# Shaping a nanobody against a VOC family protein

The target is a protein from Actinomycetes that belongs to the vicinal oxygen chelate (VOC) family. The site considered here combines a stretch of beta sheet, bearing small polar and hydrophobic side chains, with loops rich in acidic residues.

Target sequence, which may be one domain of the protein: MTAYVDNITVDCADPWALAQFWTEVTGRPVGEDDQPGDPEIGITLDSGVTLLFIAVPEPKAGKNRLHLCLTPDNGTRDEEVERLLGLGATLHSDHRREDGSGWAVLQDPEGNEFCVLRSKAEKA

Starting nanobody: QVQLVESGGGLVQPGGSLRLSCAASGREFSDSTTGSMAWFRQAPGQGLEAVATIFVFYGYIYYADSVKGRFTISRDNSKNTLYLQMNSLRAEDTAVYYCAASLVLPGYRRYWGQGTLVTVSS

The two are predicted to dock like this:
Amino acid sequence: MTAYVDNITVDCADPWALAQFWTEVTGRPVGEDDQPGDPEIGITLDSGVTLLFIAVPEPKAGKNRLHLCLTPDNGTRDEEVERLLGLGATLHSDHRREDGSGWAVLQDPEGNEFCVLRSKAEKA
Amino acid sequence: QVQLVESGGGLVQPGGSLRLSCAASGREFSDSTTGSMAWFRQAPGQGLEAVATIFVFYGYIYYADSVKGRFTISRDNSKNTLYLQMNSLRAEDTAVYYCAASLVLPGYRRYWGQGTLVTVSS
């Protein structure tokens, strides 16, 4: 007997605002009935997995011990990094190399770490 | 299908109290894991406002700042009925109150009741 991932829950201060960033990352909309101020906002990915943002009173403490690793569908890793910085992400640490290998670690607007890997086209 | 039926609305004077109930039923509700149950409200000409939410798996309860200390959300042991105890009611609490449930299904889905009117007026 095994299990599968139904959703990934992200505890946050402002689910609506954080979800807006993640709609830009994933290209997927928030749930049809979700509204600003809602303490629970979902983004359902093509896989059927839901990113679920819920309001909690506790602030983030320390580095996340789980983080997403993203492969951009189009363009380059570096173009996606610049796009996300323009949308409110911050650069946490940079592991990109001169030969084009490596990855960048960004933080979303609430400080959650995530990786941006080489794109599908760059890996081809 | 999920069915949510609110009751307990009515006319009350400022400073008064009401207790809303929401009976939940249906195959999807019985067959799925409830992620959250909540009360929303909509005043005339306004959008929906989340009033209080129980996040069932996490044990967290959310309250809008406008109702903190006055409203209490709860569920019974059967997990099929949601309550909202509304105390120290004010004119600005006048709204249609809706019960809502989020289910943990493949895909995110929220279900709504039909609403119950609360009027706070002298």

No experiment stands behind the structures or binding outcomes described here; all are computed predictions. Residues are numbered sequentially along each chain, without an antibody numbering scheme.

The target's strands supply N7, T9, T44, T50, L52 and I54. A loop carrying D33, D34, D38 and P39 leads into E40, and other loops hold D6, V56 and E58. The starting nanobody lays CDR2 across target T9, P39, I54 and V56, while CDR3 engages the acidic loop and the sheet beside it. Each mutant is made from the current lead, the best design so far, and compared with it.

## CDR2 and the polar side of the sheet

The first mutant combines Y58K and Y62Q. Binder Y58 hydrogen-bonds to target T9 and rests against T9 and I54, while binder Y62 lies on target P39. The pair is predicted to bind more loosely than the starting design, which remains the lead. The mutant cannot be placed on the target with confidence, so its contacts are unknown. Losing aromatic packing is a plausible cause, but the two substitutions cannot be judged separately.

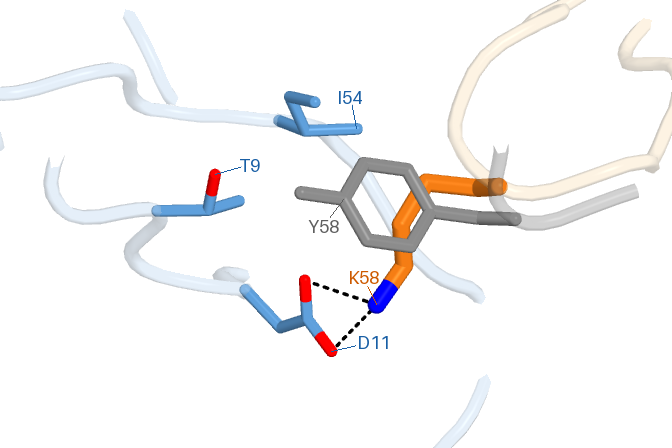
Y58K beside target T9, D11 and I54, with the old side chain in gray, the new one in orange and target residues in blue. Only one of the repeated predictions is pictured each time, with dashes for its possible hydrogen bonds; the text follows the consensus of the predictions, so the two can differ.

F57R replaces a CDR2 phenylalanine that has no lasting contact with the target. The predicted outcome is a gain in binding. The arginine forms a salt bridge with target D6 and a hydrogen bond to N7. Elsewhere, binder L105 meets target D6, and binder Y108 gains a hydrogen bond to target E40. A long, positive hydrogen-bond donor probably suits this polar patch better than a phenyl ring. F57R is carried forward.

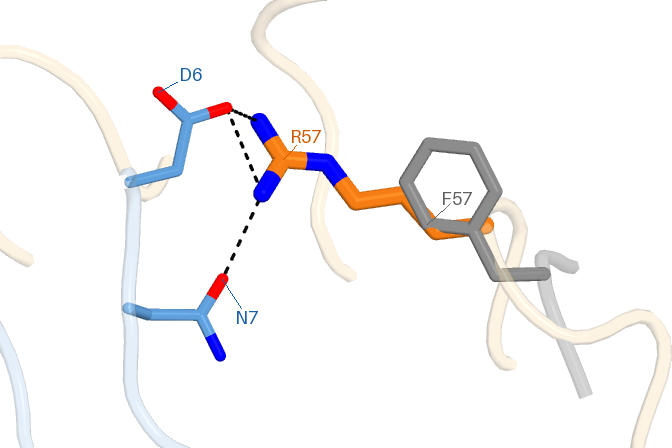
F57R with target D6 and N7.

## The acidic loop and its neighboring strands

R110K exchanges one positive side chain for another in CDR3. In the current lead, R110 forms salt bridges with target D34 and E40 and hydrogen-bonds to the E40 backbone. Given R110K, binding is expected to improve. Lysine keeps the backbone bond and the bridge to D34, and pairs with D38 in place of E40. Its compact charged tip may fit more easily among these carboxylates, though binder V104 also gains contact with target N7, and binder Y108 with the target's E40 backbone. R110K joins the lead.

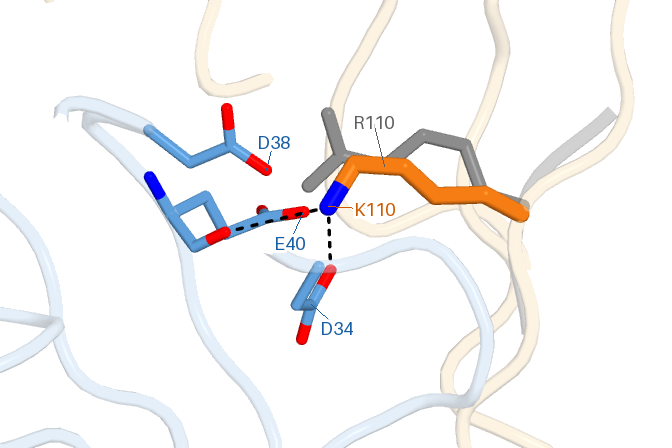
R110K among target D34, D38 and E40.

Y58Q removes the binder tyrosine that hydrogen-bonds to target T9 and sits against T9 and I54. Here the prediction is a gain of affinity. Glutamine preserves those same interactions, while binder Y108 loses touch with target D34, so the contacts do not readily explain the gain. They do suggest that position 58 can do its job without a ring. Y58Q is kept.

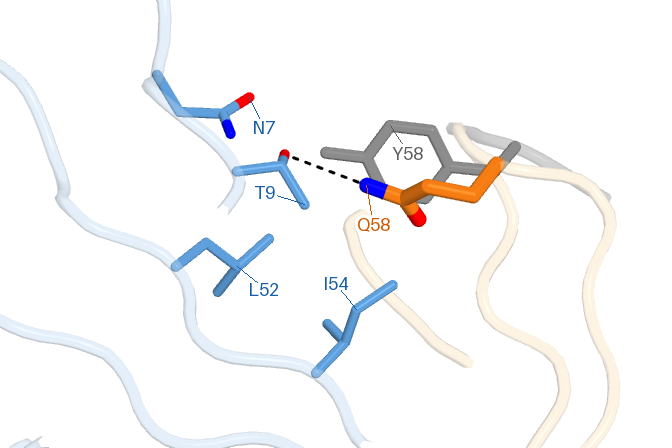
Y58Q near target N7, T9, L52 and I54.

S102T adds a methyl group to a CDR3 serine that hydrogen-bonds to target E40. The S102T form is predicted to grip the target less tightly. Threonine touches E40 without making the hydrogen bond. Binder Y108 regains target D34, but loses contacts with E40 and its backbone bond to T44. The branched side chain may crowd a spot where the hydroxyl needs a precise orientation. The lead retains serine.

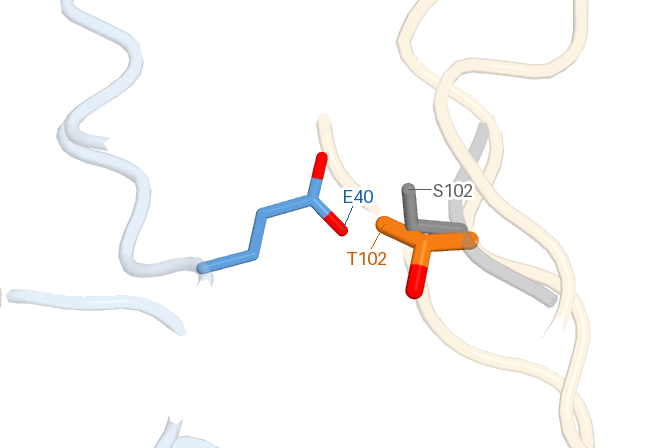
S102T next to target E40.

## The aromatic contacts of CDR2 and CDR3

F55L alters the CDR2 phenylalanine that spans target P39, E40 and I54. This mutant is predicted to bind far more loosely than the current lead. Leucine reaches only I54. The surrounding contacts shift too: binder R57 loses its salt bridge to target D6, and binder Q58 its hydrogen bond to target T9, although binder Y60 gains a bond to target E58. The broad, flat ring probably both fills this surface and positions the rest of CDR2. F55 stays.

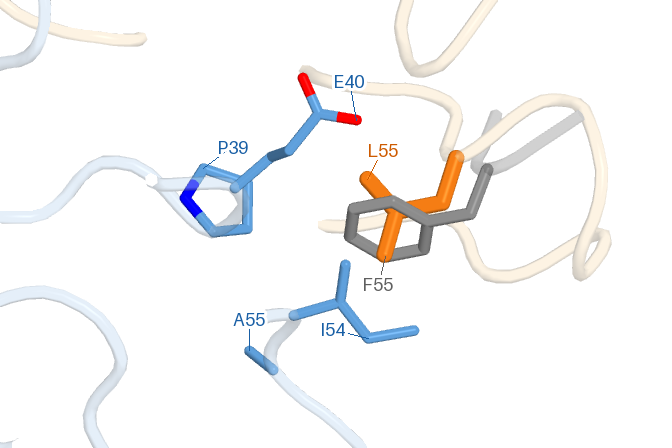
F55L with target P39, E40, I54 and A55.

The next mutant pairs F55M with Y108L. Binder F55 covers target P39, E40 and I54. Binder Y108 lies against target G31, E40, G42, T50 and L52, with a hydrogen bond to E40 and a backbone bond to T44. The computed outcome is a large loss of binding. Methionine retains P39 and I54 but not E40, and leucine touches E40, I41, G42 and L52 without the hydrogen bonds. Binder Q58 also leaves target T9. Either missing ring could contribute, and neither substitution is kept.

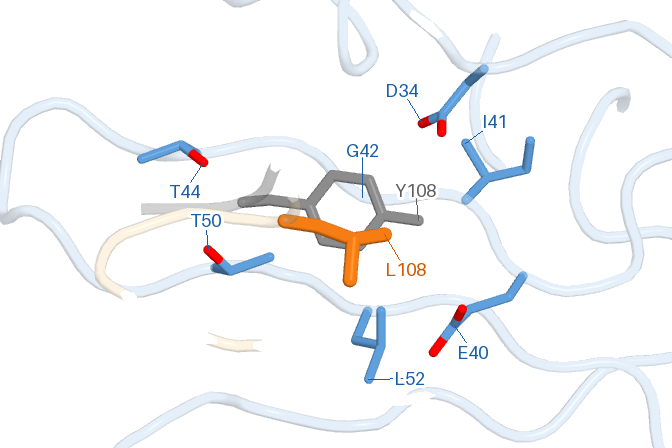
Y108L amid target D34, E40, G42, T44, T50 and L52.

## Around the sheet's threonines

G107Y puts a large ring on a CDR3 glycine that only grazes target T44. With this substitution, binding is expected to be essentially unaltered. The tyrosine settles against T44, and binder Y62 picks up target A55. The position evidently has room for bulk, but the added contact may be too peripheral to matter. The lead keeps glycine.

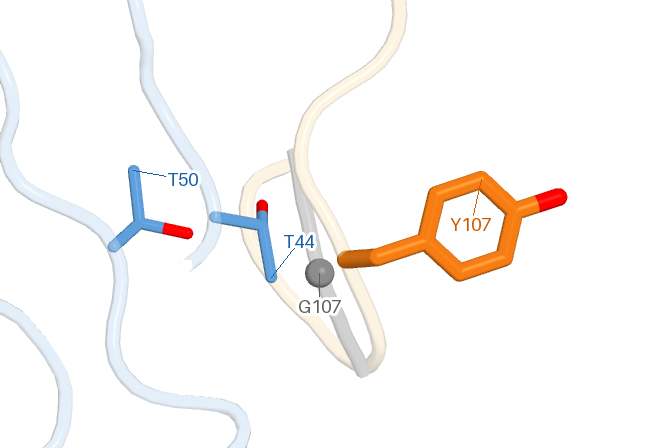
G107Y beside target T44 and T50.

Q58L swaps in a hydrophobic side chain of similar size for the binder glutamine that hydrogen-bonds to target T9 and touches T9 and I54. The prediction for Q58L is a loss of affinity. Leucine makes no persistent contact with the target, although binder Y108 recovers target D34. Both tyrosine and glutamine can hydrogen-bond to T9, so a polar tip probably helps hold this side chain on the sheet. Q58 remains.

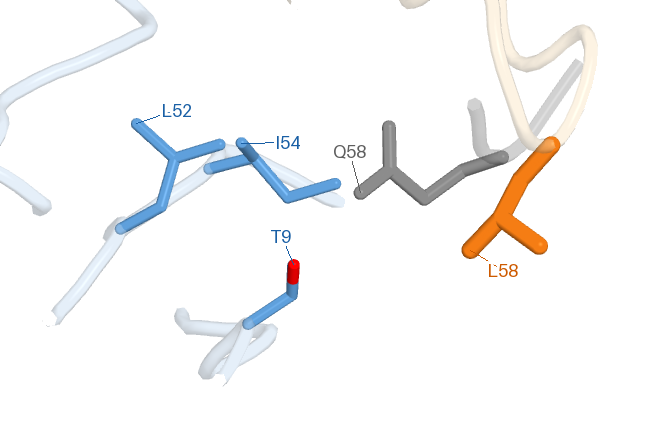
Q58L near target T9, L52 and I54.

G107S gives a small polar side chain to the binder glycine that brushes target T44. The G107S form is modelled as gripping the target about as tightly as the lead. Serine rests against T44 and the other contacts are unchanged. As with tyrosine, simply touching this threonine seems to add little, and the substitution is not adopted.

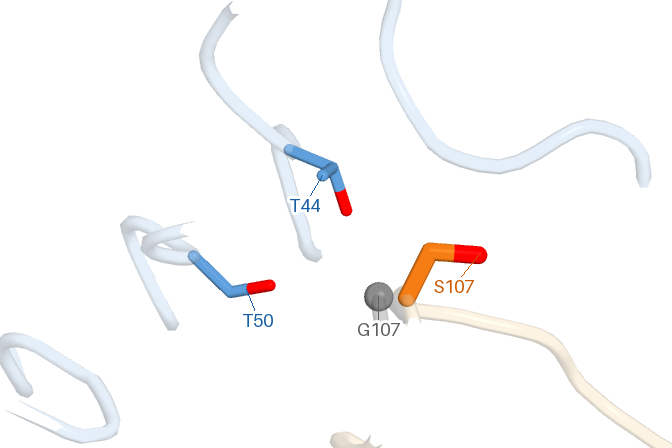
G107S beside target T44 and T50.

## CDR3 between the sheet and the acidic loop

Y108H puts a smaller ring in place of the binder tyrosine that covers target G31, E40, G42, T50 and L52 and bonds to E40 and T44. The modelled binding is looser than that of the current lead. Histidine keeps the E40 hydrogen bond and contact with E40, G42 and L52, but gives up G31, T50 and the backbone bond to T44. Binder W112, in the framework, also loses its hydrogen bond to target D33. Histidine appears to cover only part of the surface that tyrosine does, and Y108 stays.

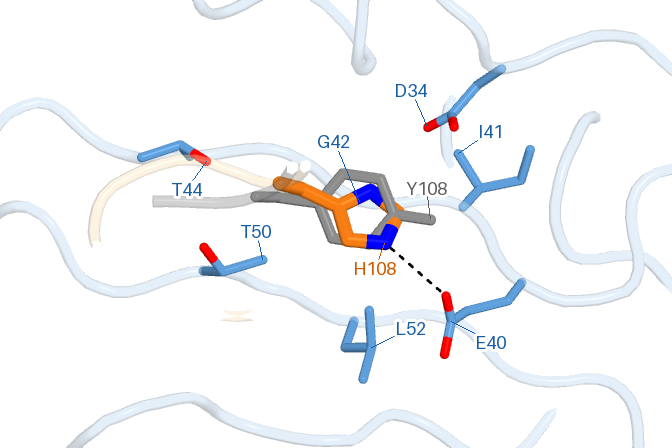
Y108H with target E40, G42, T44, T50 and L52.

Y108M replaces the same tyrosine, with its broad footprint and bonds to target E40 and T44, by a flexible nonpolar chain. The predicted outcome is a large loss of binding. Methionine touches only target L52, and binder K110 and W112 lose their hydrogen bonds to the target's E40 backbone and D33, respectively. Set beside the milder histidine result, this suggests that a flat ring with a polar group helps organize the whole CDR3 side of the interface. The lead is unchanged.

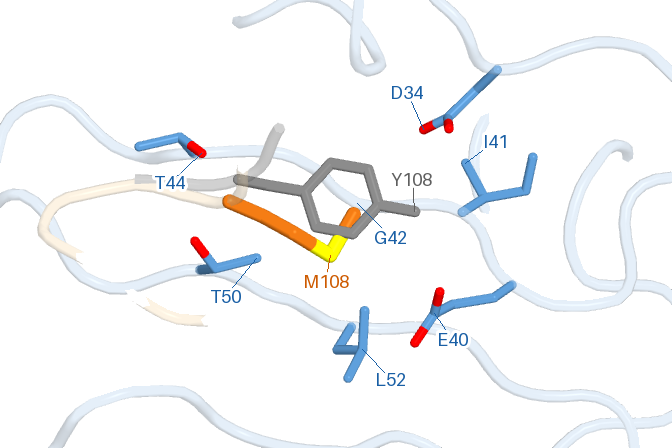
Y108M with target E40, G42, T44, T50 and L52.

G107L and Y108K together change the binder glycine that skims target T44 and the tyrosine that stretches across target E40, G42, T50 and L52. Given this pair, binding is expected to be greatly diminished. Leucine finds no stable partner. Lysine forms salt bridges with target D34 and E40 and touches L52, but binder K110 loses its own bridge to D34 and its bond to the E40 backbone. The new charge may compete with K110 while failing to replace the ring's packing, though the leucine could also contribute. Both are set aside.

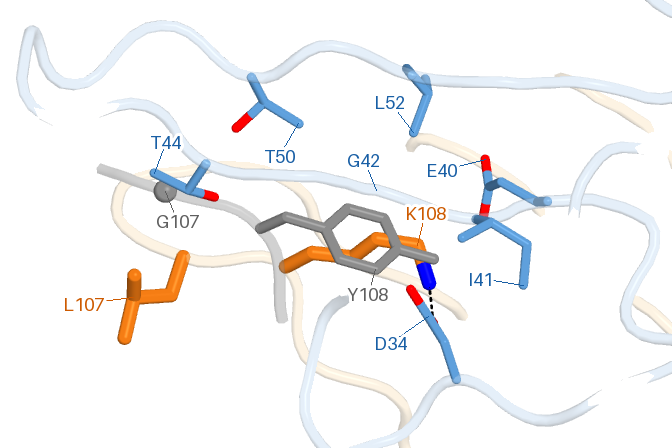
Y108K and G107L near target D34, E40, T44, T50 and L52.

## CDR1 and the rim of the site

S32M and G107D alter two binder residues on the fringe: S32 in CDR1 just reaches target D6, and G107 just reaches target T44. For this pair, the prediction is a loss of affinity. Neither new side chain holds a contact, and binder W112 loses its bond to target D33, despite added contacts for binder Y62 and Y108. An aspartate may be unwelcome near so acidic a surface, but its effect cannot be separated from the methionine's. Neither is carried forward.

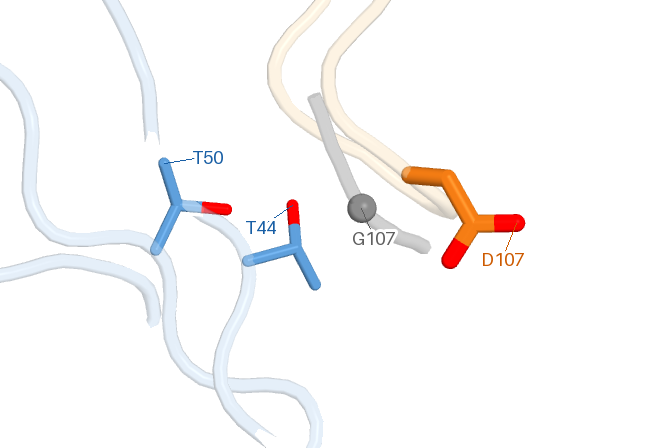
G107D beside target T44 and T50.

G35Y and Y60R change CDR1 and CDR2 at once. Binder G35 has only a glancing contact with target E40, and binder Y60 leans on target V56. This form is predicted to grip the target more tightly. The new tyrosine lies across target N7, T50 and L52, while the arginine keeps V56 and adds a salt bridge to target E58. Binder Y108 regains target D34, though binder L105 leaves target D6 and binder K110 loses its backbone bond. Covering more of the sheet and pairing another acid could each help, and both substitutions enter the lead.

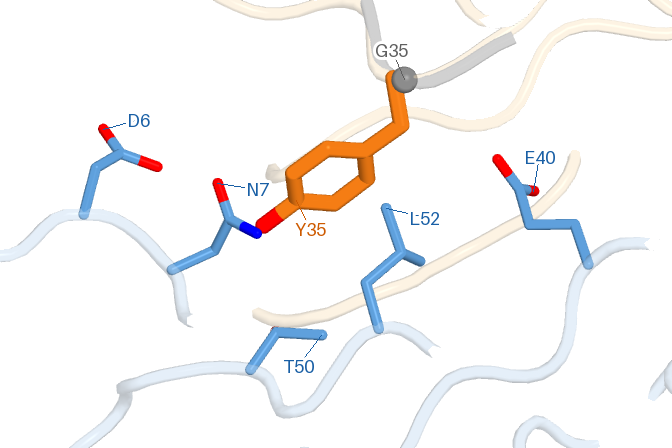
G35Y with target D6, N7, E40, T50 and L52.

R60N shortens and neutralizes the binder arginine that touches target V56 and pairs with E58. Its predicted binding is on par with the current lead. Asparagine makes only faint contact with target I54, A55 and V56. The E58 salt bridge therefore seems dispensable, perhaps because water competes for it. That hints at a larger role for G35Y in the preceding gain, although G35Y is never tested alone. The lead keeps R60.

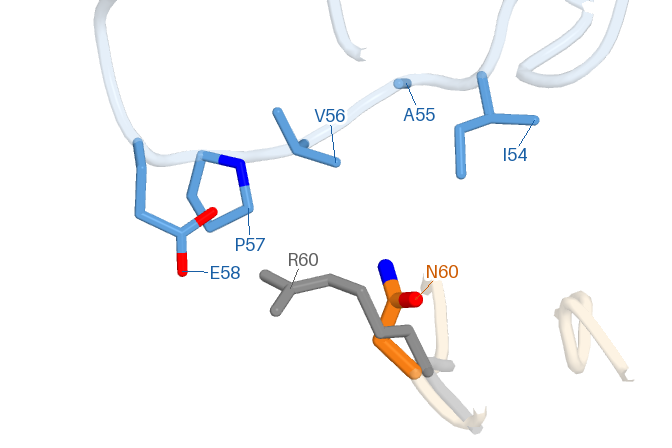
R60N along target I54, A55, V56, P57 and E58.

L105F enlarges a CDR3 leucine that has no consistent target contact in the current lead. The computed outcome is no real change in binding. Phenylalanine reaches target Y4 and D6, binder V104 gains target N7 and T50, and binder Y35 trades contact with target T50 for a hydrogen bond to T9. Meanwhile, binder Q58 and Y108 lose their hydrogen bonds to target T9 and E40, respectively. The gains and losses may cancel, and L105 remains.

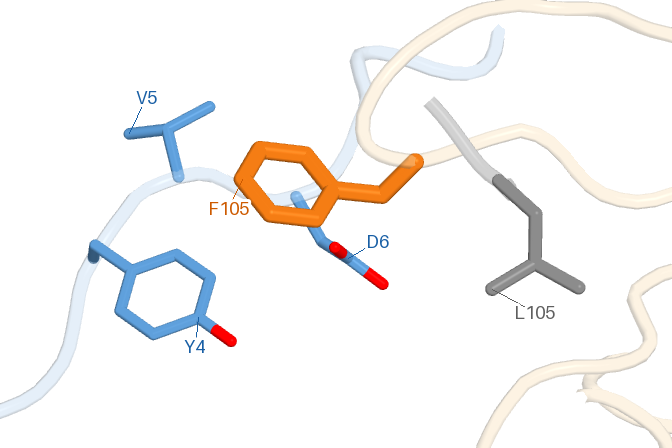
L105F near target Y4, V5 and D6, with the old binder laid onto the new pose.

Y35F and F55V remove the hydroxyl from the binder tyrosine on target N7, T50 and L52, and shrink the binder phenylalanine on target P39, E40 and I54. Given these substitutions, binding is expected to be much weaker. F35 shifts onto E40, L52 and I54, while valine scarcely reaches I54. Binder R60 also switches from target E58 to D11. The earlier F55L result makes the missing ring at position 55 the likelier cause, though a cost from Y35F cannot be excluded. Neither is kept.

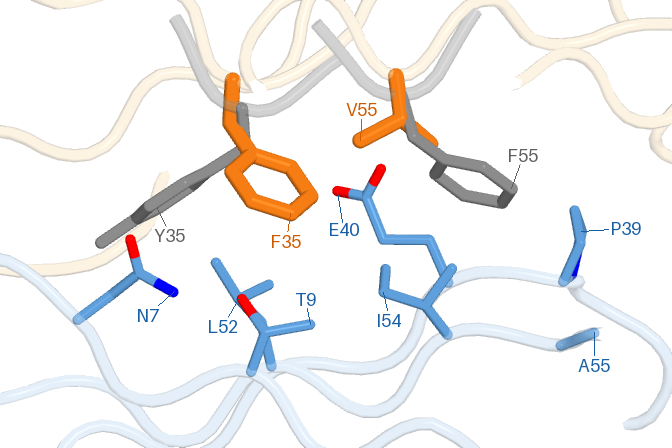
Y35F and F55V with target N7, T9, P39, E40, L52 and I54.

## The whole interface

The best design carries G35Y, F57R, Y58Q, Y60R and R110K. It is predicted to bind far better than the starting nanobody, and its interface is modelled with confidence.

Final sequence: QVQLVESGGGLVQPGGSLRLSCAASGREFSDSTTYSMAWFRQAPGQGLEAVATIFVRQGRIYYADSVKGRFTISRDNSKNTLYLQMNSLRAEDTAVYYCAASLVLPGYRKYWGQGTLVTVSS

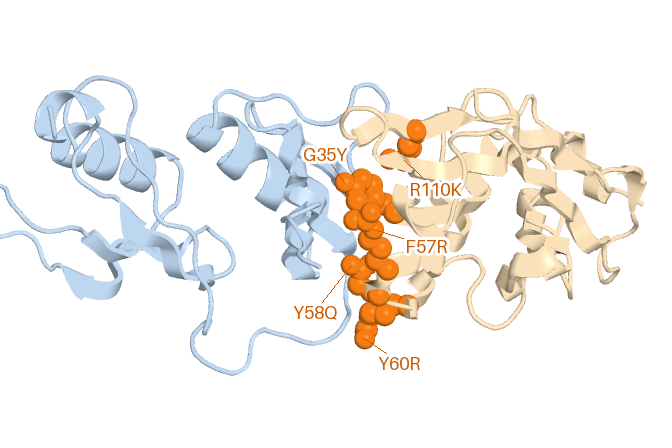
The final complex, with the target in pale blue, the binder in pale orange and the side chains that differ from the start as orange spheres.

The predictions favor a binder built on two aromatic anchors: phenylalanine at 55, over target P39, E40 and I54, and tyrosine at 108, which covers the sheet while hydrogen-bonding to target D34 and E40. Around them, they favor a small serine at 102 for target E40 and a neutral, polar glutamine at 58 for target T9. Tyrosine at 35 probably adds useful coverage of target N7, T50 and L52. Binder S36, Y62 and W112 also contact target E40, P39 and D33, respectively, though none is varied alone.

Positive charge is favored at particular spots, with arginine at 57 facing target D6 and lysine at 110 facing the acidic loop. Binder positions 60, 105 and 107 look more tolerant, and extra contact there brings little predicted benefit. The changes to avoid are a nonaromatic side chain at 55 or 108, a smaller ring at 108, threonine at 102, leucine at 58 and, less certainly, a negative charge at 107.